Client: The target is a SUF system NifU family Fe-S cluster assembly protein from Pseudomonadota: MNAEHIESAAELRELYRELILDHARKPRHFGQLRDATHSANGINPLCGDNLNLDLAVGDGIIRDAAFEATGCAISVASASLMTDTIIGRTDHDALQWSDRVTTSLTSEDDTDAGDLGKLAALMGVRQFPSRIKCATLAWHALRNALRHEKLPASTE

The starting binder is: QERYDPFTNPSAFFRFLYLEEQIIEAYENEGSASEELLQRFYDLGRENGWDQEVERTEAYLRRIAQ

This is the structural model for those sequences.
């Protein structure tokens, strides 16, 4: 690493931390979808995080997403970044993103996460082991939502 | 006193998370944390309006404490 990149790395880390804070304080896509096609709830019982995720999936594409959460700033920021990332993507791509993010957060190796875009901001959470589950919660909810074919309202 | 670290993020929230990890580790290892550490944590949370985050941490500590 040359001297130019040392300053750039510090500035990038600061930018990532500000991105987390922004998404925690001003979450994108916060709310419910009235006619969601897929939904899931995520709960982290140790820290009390609770998250509901609604997806509108059509023709294999996530057309819209919304979430509501009660819990820590990290879980809100992760859900906000997630919904911002997955809208417009196929359900297959979204599942691949879920695998990449959760694997990168939970791996013991300090591996390059690849090109995560804005989601690279979440990798700083690895420094706080007790908060890793806060960061992965939304992504587990996403996986669970996409694996449910129908919402409970029409079947009961 | 804060130590010089060219990679230290000045973000108060990440300092809050650092203090939280120290408190959680103390609870897991010893069942409590020092009053000084707790006071720094509470002061930082109060200064920044993070009452919900503080309450979340307190609830978590109660669940892991005997």
């Amino acid at each position: 690493m040359n001297a130019e990149h040392i300053e750039s790395a510090a500035e990038l880390r600061e930018l990532y931390r500000e991105l987390i804070l922004d998404h925690a304080r001003k979450p994108r896509h916060f709310g419910q979808l009235r006619d969601a096609t897929h939904s899931a709830n995520g709960i982290n019982p140790l820290c009390g995080d609770n998250l509901n995720l609604d997806l509108a999936v059509g023709d294999g594409i996530i057309r819209d997403a919304a979430f509501e959460a009660t819990g820590c700033a990290i879980s809100v920021a992760s859900a906000s970044l997630m919904t911002d990332t997955i809208i417009g993507r196929t359900d297959h791509d979204a599942l691949q993103w879920s695998d990449r993010v959760t694997t990168s957060l939970t791996s013991e190796d300090d591996t390059d996460a690849g090109d995560l875009g804005k989601l690279a901001a979440l990798m700083g959470v690895r420094q706080f082991p007790s908060r890793i589950k806060c960061a992965t919660l939304a992504w587990h909810a996403l996986r669970n939502a996409l694996r449910h074919e129908k919402l409970p309202a029409s079947t009961e | 006193q804060e130590r010089y670290d060219p990679f230290t993020n000045p973000s108060a929230f990440f300092r809050f998370l650092y203090l939280e990890e120290q408190i959680i580790e103390a609870y897991e290892n010893e069942g409590s944390a020092s009053e000084e550490l707790l006071q720094r944590f509470y002061d930082l949370g109060r200064e920044n309006g993070w009452d919900q985050e503080v309450e979340r941490t307190e609830a978590y500590l109660r669940r892991i404490a005997q």

Consultant: Every structure and binding outcome here is a computed prediction, not a measurement.

Client: What does F14Q/R56L do?

Consultant: Binder Phe14 rests against target Arg17, Ile20 and Phe128, while binder Arg56 lies along target Cys47, Gly71 and Cys72 and forms a salt bridge with Asp49. The candidate ranks far worse, with no reliable placement on the target. Losing either the aromatic packing or the charge pair could be responsible.

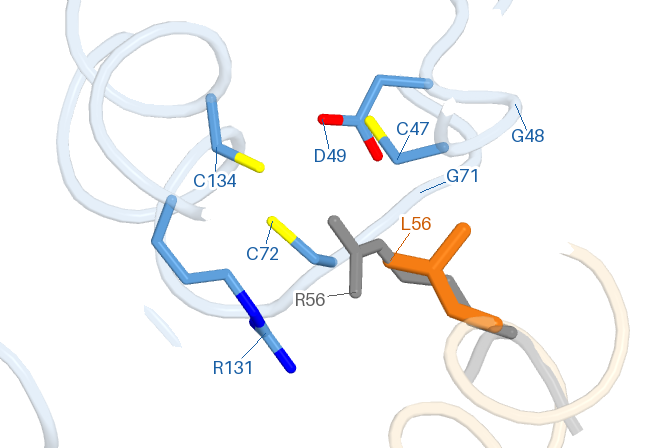
R56L laid onto the parent's pose near target Cys47, Asp49 and Cys72, with the old side chain gray, the new one orange and target residues blue. Here and below, any dashes link polar atoms that lie close in one sampled model; the text goes by what most predictions agree on, which may be fewer bonds.

Client: And F14L alone?

Consultant: This replaces the same ring with a smaller hydrophobic side chain. It is predicted to be deleterious, and the binding arrangement becomes uncertain. Leucine probably cannot reproduce the ring's broad contact with target Ile20 and Phe128.

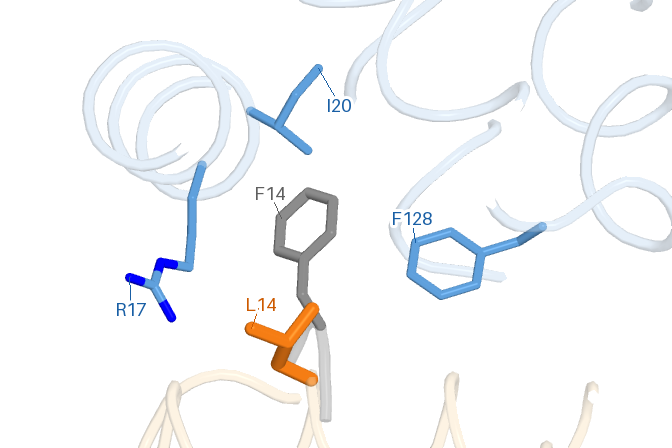
F14L beside target Arg17, Ile20 and Phe128.

Client: What about E21F/R63E?

Consultant: Binder Glu21 touches target Phe128 and Pro129 and hydrogen-bonds to Ser130's side chain and backbone. Binder Arg63 hydrogen-bonds to the backbone of target Pro45 and Leu46. The pair is computed to be strongly unfavorable and yields no trustworthy complex. Phenylalanine cannot accept those hydrogen bonds, nor can glutamate donate to backbone carbonyls, so either mutation may matter.

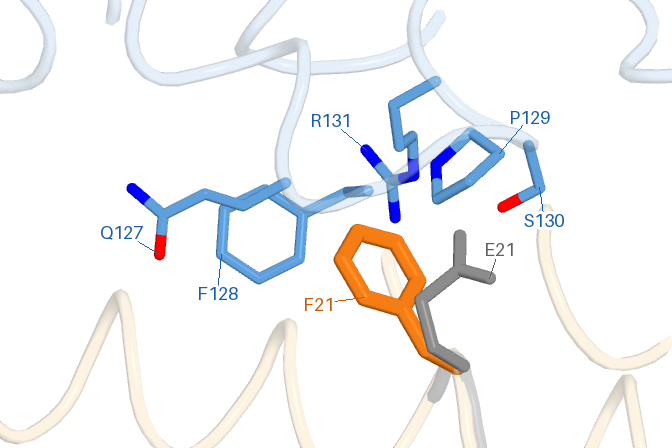
E21F laid onto the parent's pose near target Phe128, Pro129 and Ser130.

Client: How does F13Y fare?

Consultant: Binder Phe13 sits against target Leu21, Ala73 and Ile74. The mutation is predicted to be beneficial and enters the parent sequence. Tyrosine keeps the Leu21 and Ala73 contacts and hydrogen-bonds to target Arg131. The likely advantage is a polar link added without giving up the ring.

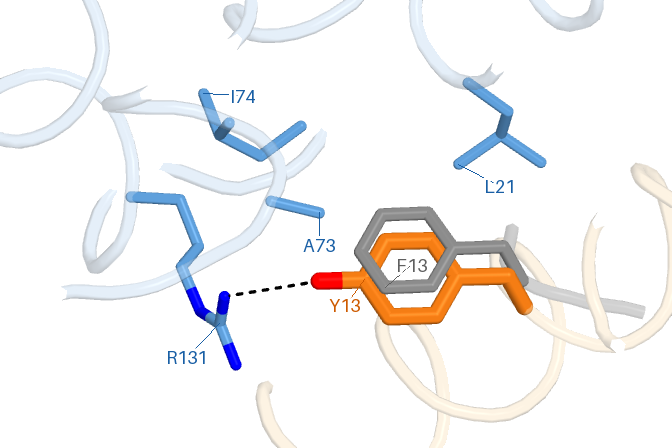
F13Y among target Leu21, Ala73, Ile74 and Arg131.

Client: What happens with F7L/Q52I?

Consultant: Binder Phe7, in a loop, touches target Leu21, Ala24 and Arg25, while binder Gln52 has no lasting contact. This candidate underperforms in silico. Leu7 retains Leu21 and Arg25, Ile52 stays unengaged, and binder Tyr4 gains contact with target Ala73. However, the binder loses Tyr13's hydrogen bond and Arg56's salt bridge, which may explain the decline without identifying the mutation behind it.

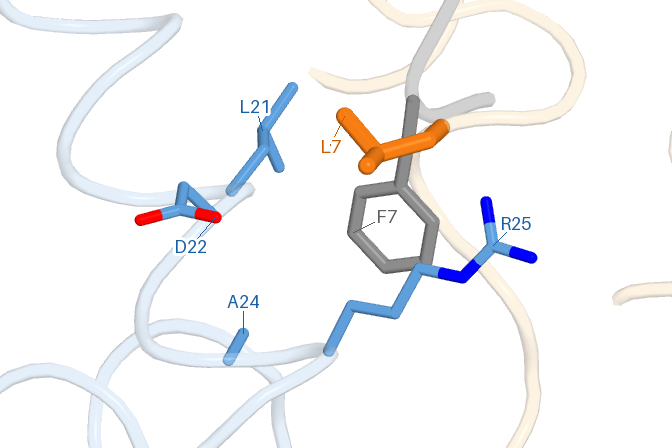
F7L near target Leu21, Ala24 and Arg25.

Client: And Y4N/Y18E/W50L?

Consultant: Binder Tyr4 and Trp50 have no persistent target contacts, and Tyr18 only grazes target Phe128. The combination ranks better and becomes the parent sequence. Binder Glu18 now rests against Phe128, Asn4 and Leu50 remain unengaged, and Arg56 loses its links to target Cys47 and Asp49. The contacts do not clearly explain the gain or single out one mutation.

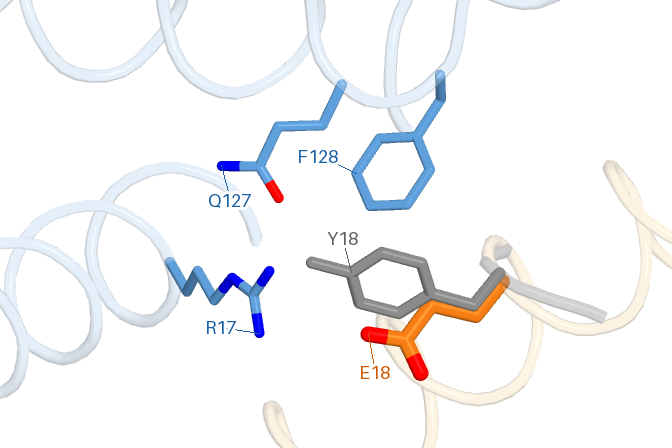
Y18E near target Arg17, Gln127 and Phe128.

Client: What does P10K/E21N do?

Consultant: Binder Pro10 lies against target Glu18 and Leu21, and binder Glu21 still grips target Ser130. The candidate is less likely to bind, by the model. Lys10 gains a salt bridge with target Glu18, but Asn21 merely brushes target Gln127, Phe128 and Pro129. The shorter side chain probably cannot reach Ser130, though both mutations may contribute.

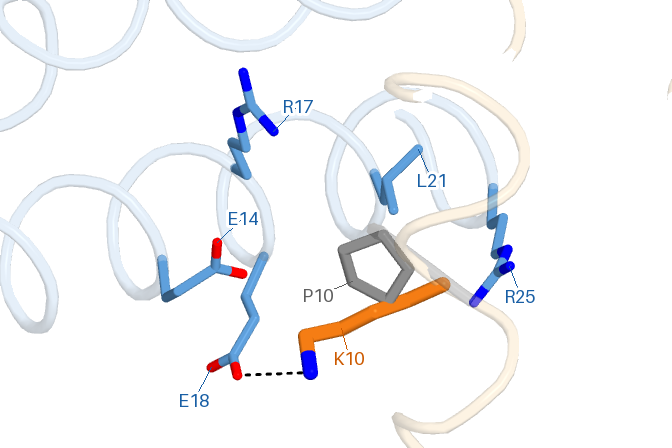
P10K near target Glu14, Glu18 and Leu21.

Client: How about F14M/E18I?

Consultant: Binder Phe14 now contacts target Arg17, Ile20, Leu21 and Phe128, and binder Glu18 also touches Phe128. The pair is predicted to be strongly deleterious, and the model cannot settle on a complex. Flexible methionine may substitute poorly for a flat ring, as leucine seems to, but Ile18 could share the blame.

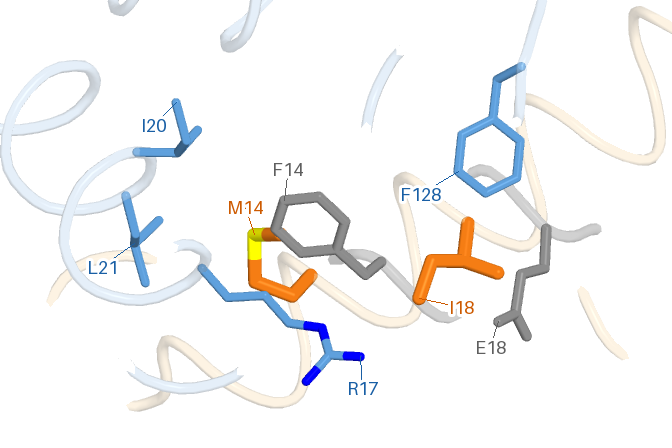
F14M/E18I beside target Arg17, Ile20, Leu21 and Phe128.

Client: And P10K by itself?

Consultant: Only the proline against target Glu18 and Leu21 changes. The candidate ranks far worse and has no dependable pose. Proline may supply compact packing or shape the start of the first helix. The contacts do not explain why the drop is larger than when E21N accompanies it.

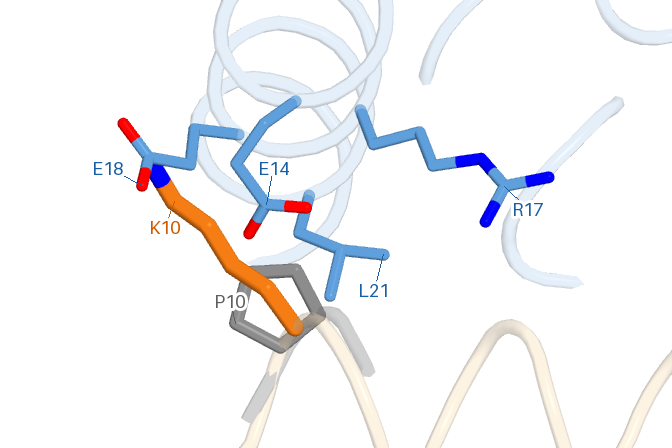
P10K laid onto the parent's pose near target Arg17, Glu18 and Leu21.

Client: What about R56E?

Consultant: In this parent, binder Arg56 touches only target Gly71. Reversing its charge is predicted to be neutral, and the parent sequence stays. Glu56 makes no sustained contact, suggesting that arginine contributes little here.

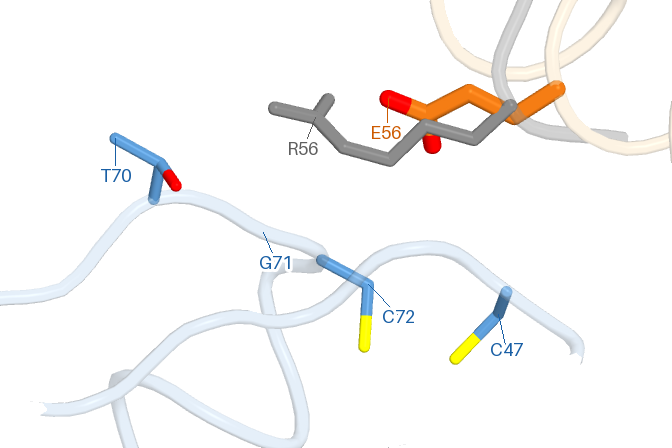
R56E near target Cys47, Gly71 and Cys72.

Client: How does E21M do?

Consultant: It replaces the binder glutamate that touches target Phe128 and Pro129 and bonds to Ser130. The mutation is computed to be highly unfavorable, leaving the binder's placement unresolved. Methionine has the length but lacks the carboxylate. Taken with the phenylalanine and asparagine candidates, this suggests the site needs both reach and strong hydrogen-bond acceptors.

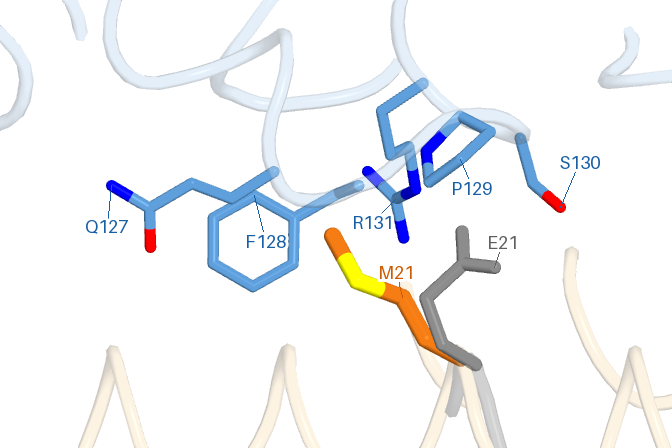
E21M laid onto the parent's pose near target Phe128, Pro129 and Ser130.

Client: And F16T/L17Y/Y60I?

Consultant: Binder Phe16 skims target Arg131, binder Leu17 nestles against Phe128 and Arg131, and binder Tyr60 meets target Leu46. The trio underperforms badly in silico. Thr16 loses contact, Ile60 keeps Leu46, and Tyr17 adds target Ile74. Binder Phe7 and Tyr13 also gain contacts, so the contacts offer no clear explanation, although crowding by Tyr17 is conceivable.

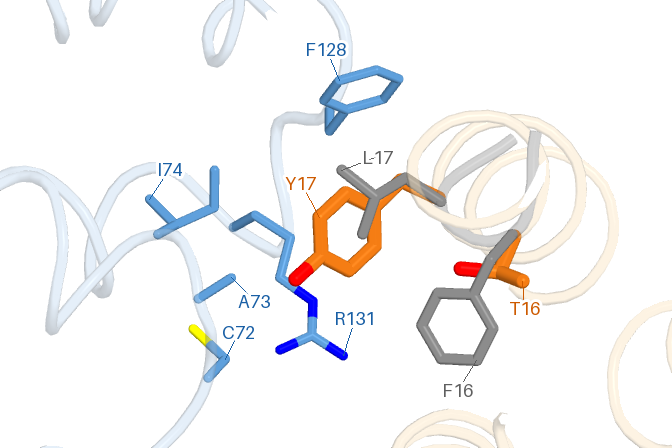
L17Y and F16T near target Ile74, Phe128 and Arg131.

Client: What happens with P6E/F14D?

Consultant: Binder Pro6 has no regular target partner, while Phe14 covers the patch around target Ile20, Leu21 and Phe128. The candidate is much less likely to bind, by the model, and no convincing complex emerges. Placing a charged aspartate on that hydrophobic patch is the probable cost, though it is not isolated.

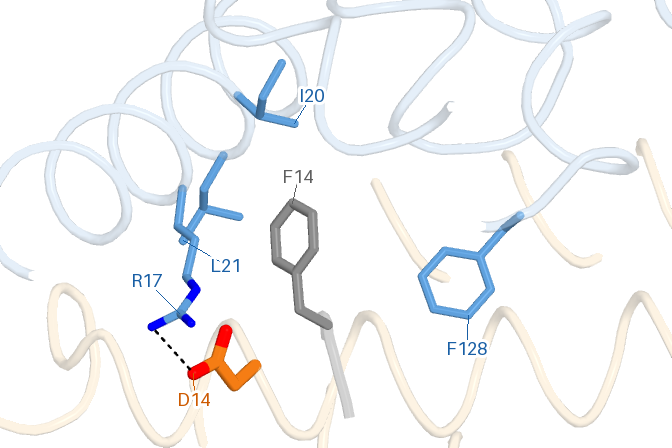
F14D beside target Arg17, Ile20, Leu21 and Phe128.

Client: What about Y13W/E20L?

Consultant: Binder Tyr13 touches target Leu21 and Ala73 and hydrogen-bonds to Arg131, with which binder Glu20 forms a salt bridge. This pair ranks far worse, and its pose is doubtful. Both the hydroxyl and the carboxylate serving Arg131 disappear, and tryptophan may be too bulky, but these effects cannot be separated.

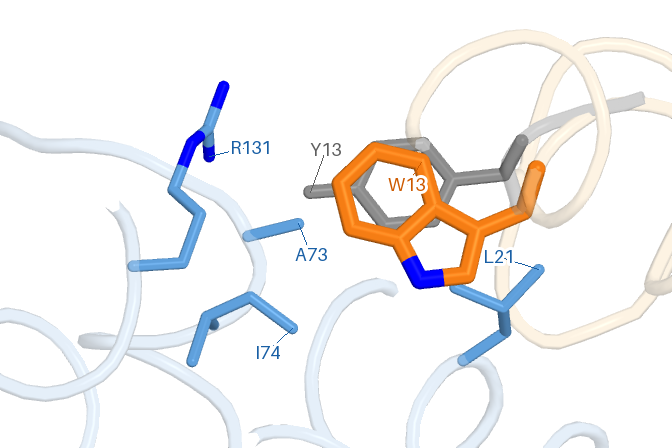
Y13W laid onto the parent's pose near target Leu21, Ala73 and Arg131.

Client: And E2D/D5E/E53M?

Consultant: Binder Glu2 has no stable contact, and binder Asp5 pairs with target Arg25. Binder Glu53 touches target Cys72 and pairs with Arg131. The combination is computed to be unfavorable. Asp2 stays free, Glu5 touches Arg25 without a salt bridge, and Met53 disengages. Either lost charge pair could account for it.

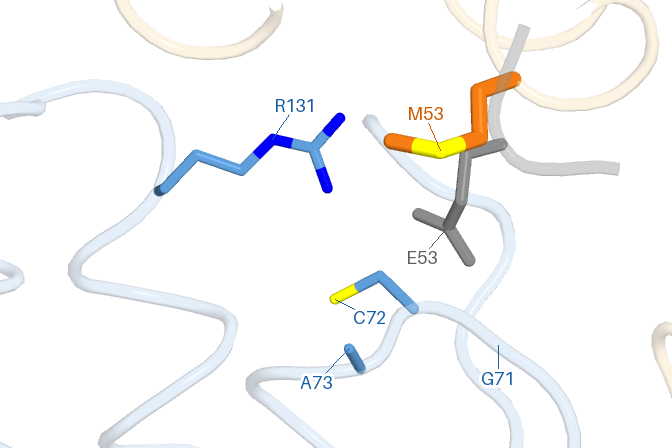
E53M near target Cys72, Ala73 and Arg131.

Client: How does P6D/F7L fare?

Consultant: Binder Pro6 makes no lasting contact, and Phe7 lies against target Leu21, Arg25 and Ala73. The candidate outperforms the parent sequence in silico and replaces it. Asp6 stays unengaged, while Leu7 touches target Ala24, Arg25 and Ala73 and hydrogen-bonds to Arg25 through its own backbone. Binder Asp5 loses its salt bridge. The loop may seat better, but F7L also appears in the unfavorable F7L/Q52I, so leucine alone cannot be credited.

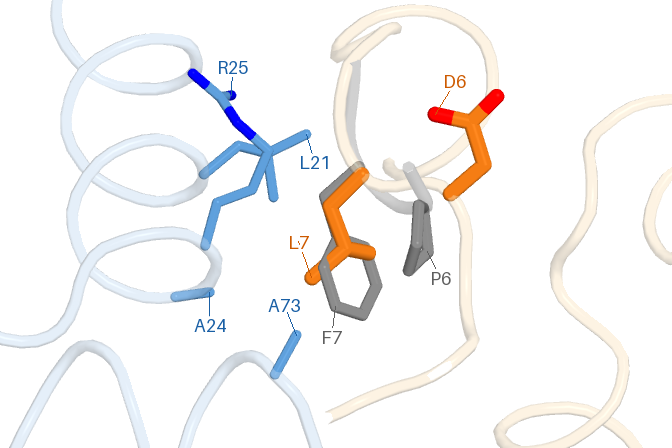
F7L and P6D near target Ala24, Arg25 and Ala73.

Client: Which design is best overall?

Consultant: The one carrying Y4N/P6D/F7L/F13Y/Y18E/W50L, which ranks far better than the start and has a confidently predicted interface: QERNDDLTNPSAYFRFLELEEQIIEAYENEGSASEELLQRFYDLGRENGLDQEVERTEAYLRRIAQ

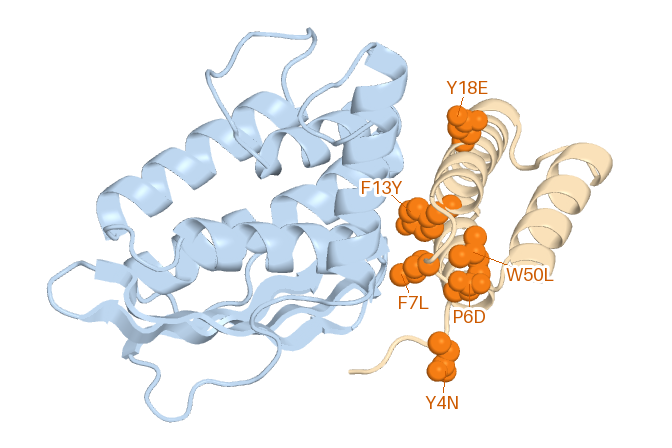
The final complex, with the target pale blue, the binder pale orange and side chains that differ from the start as orange spheres.

Client: What does this target want from a binder?

Consultant: The predictions favor a first helix with phenylalanine at position 14 against target Ile20 and Phe128, proline at 10 against Leu21, and tyrosine at 13 reaching Arg131. Binder Glu21 supplies the hydrogen bonds to target Ser130.

On evidence from combined mutations, they also favor glutamates at binder positions 20 and 53 around target Arg131, leucine at 17 beside Phe128, and arginine at 63 facing the Pro45 and Leu46 backbone. Binder Asp6 and Leu7 suit the loop as a pair, while position 56 tolerates charge reversal.

The predictions argue against removing the ring at 14, putting lysine at 10, making position 21 shorter or nonpolar, or stripping target Arg131 of its polar partners.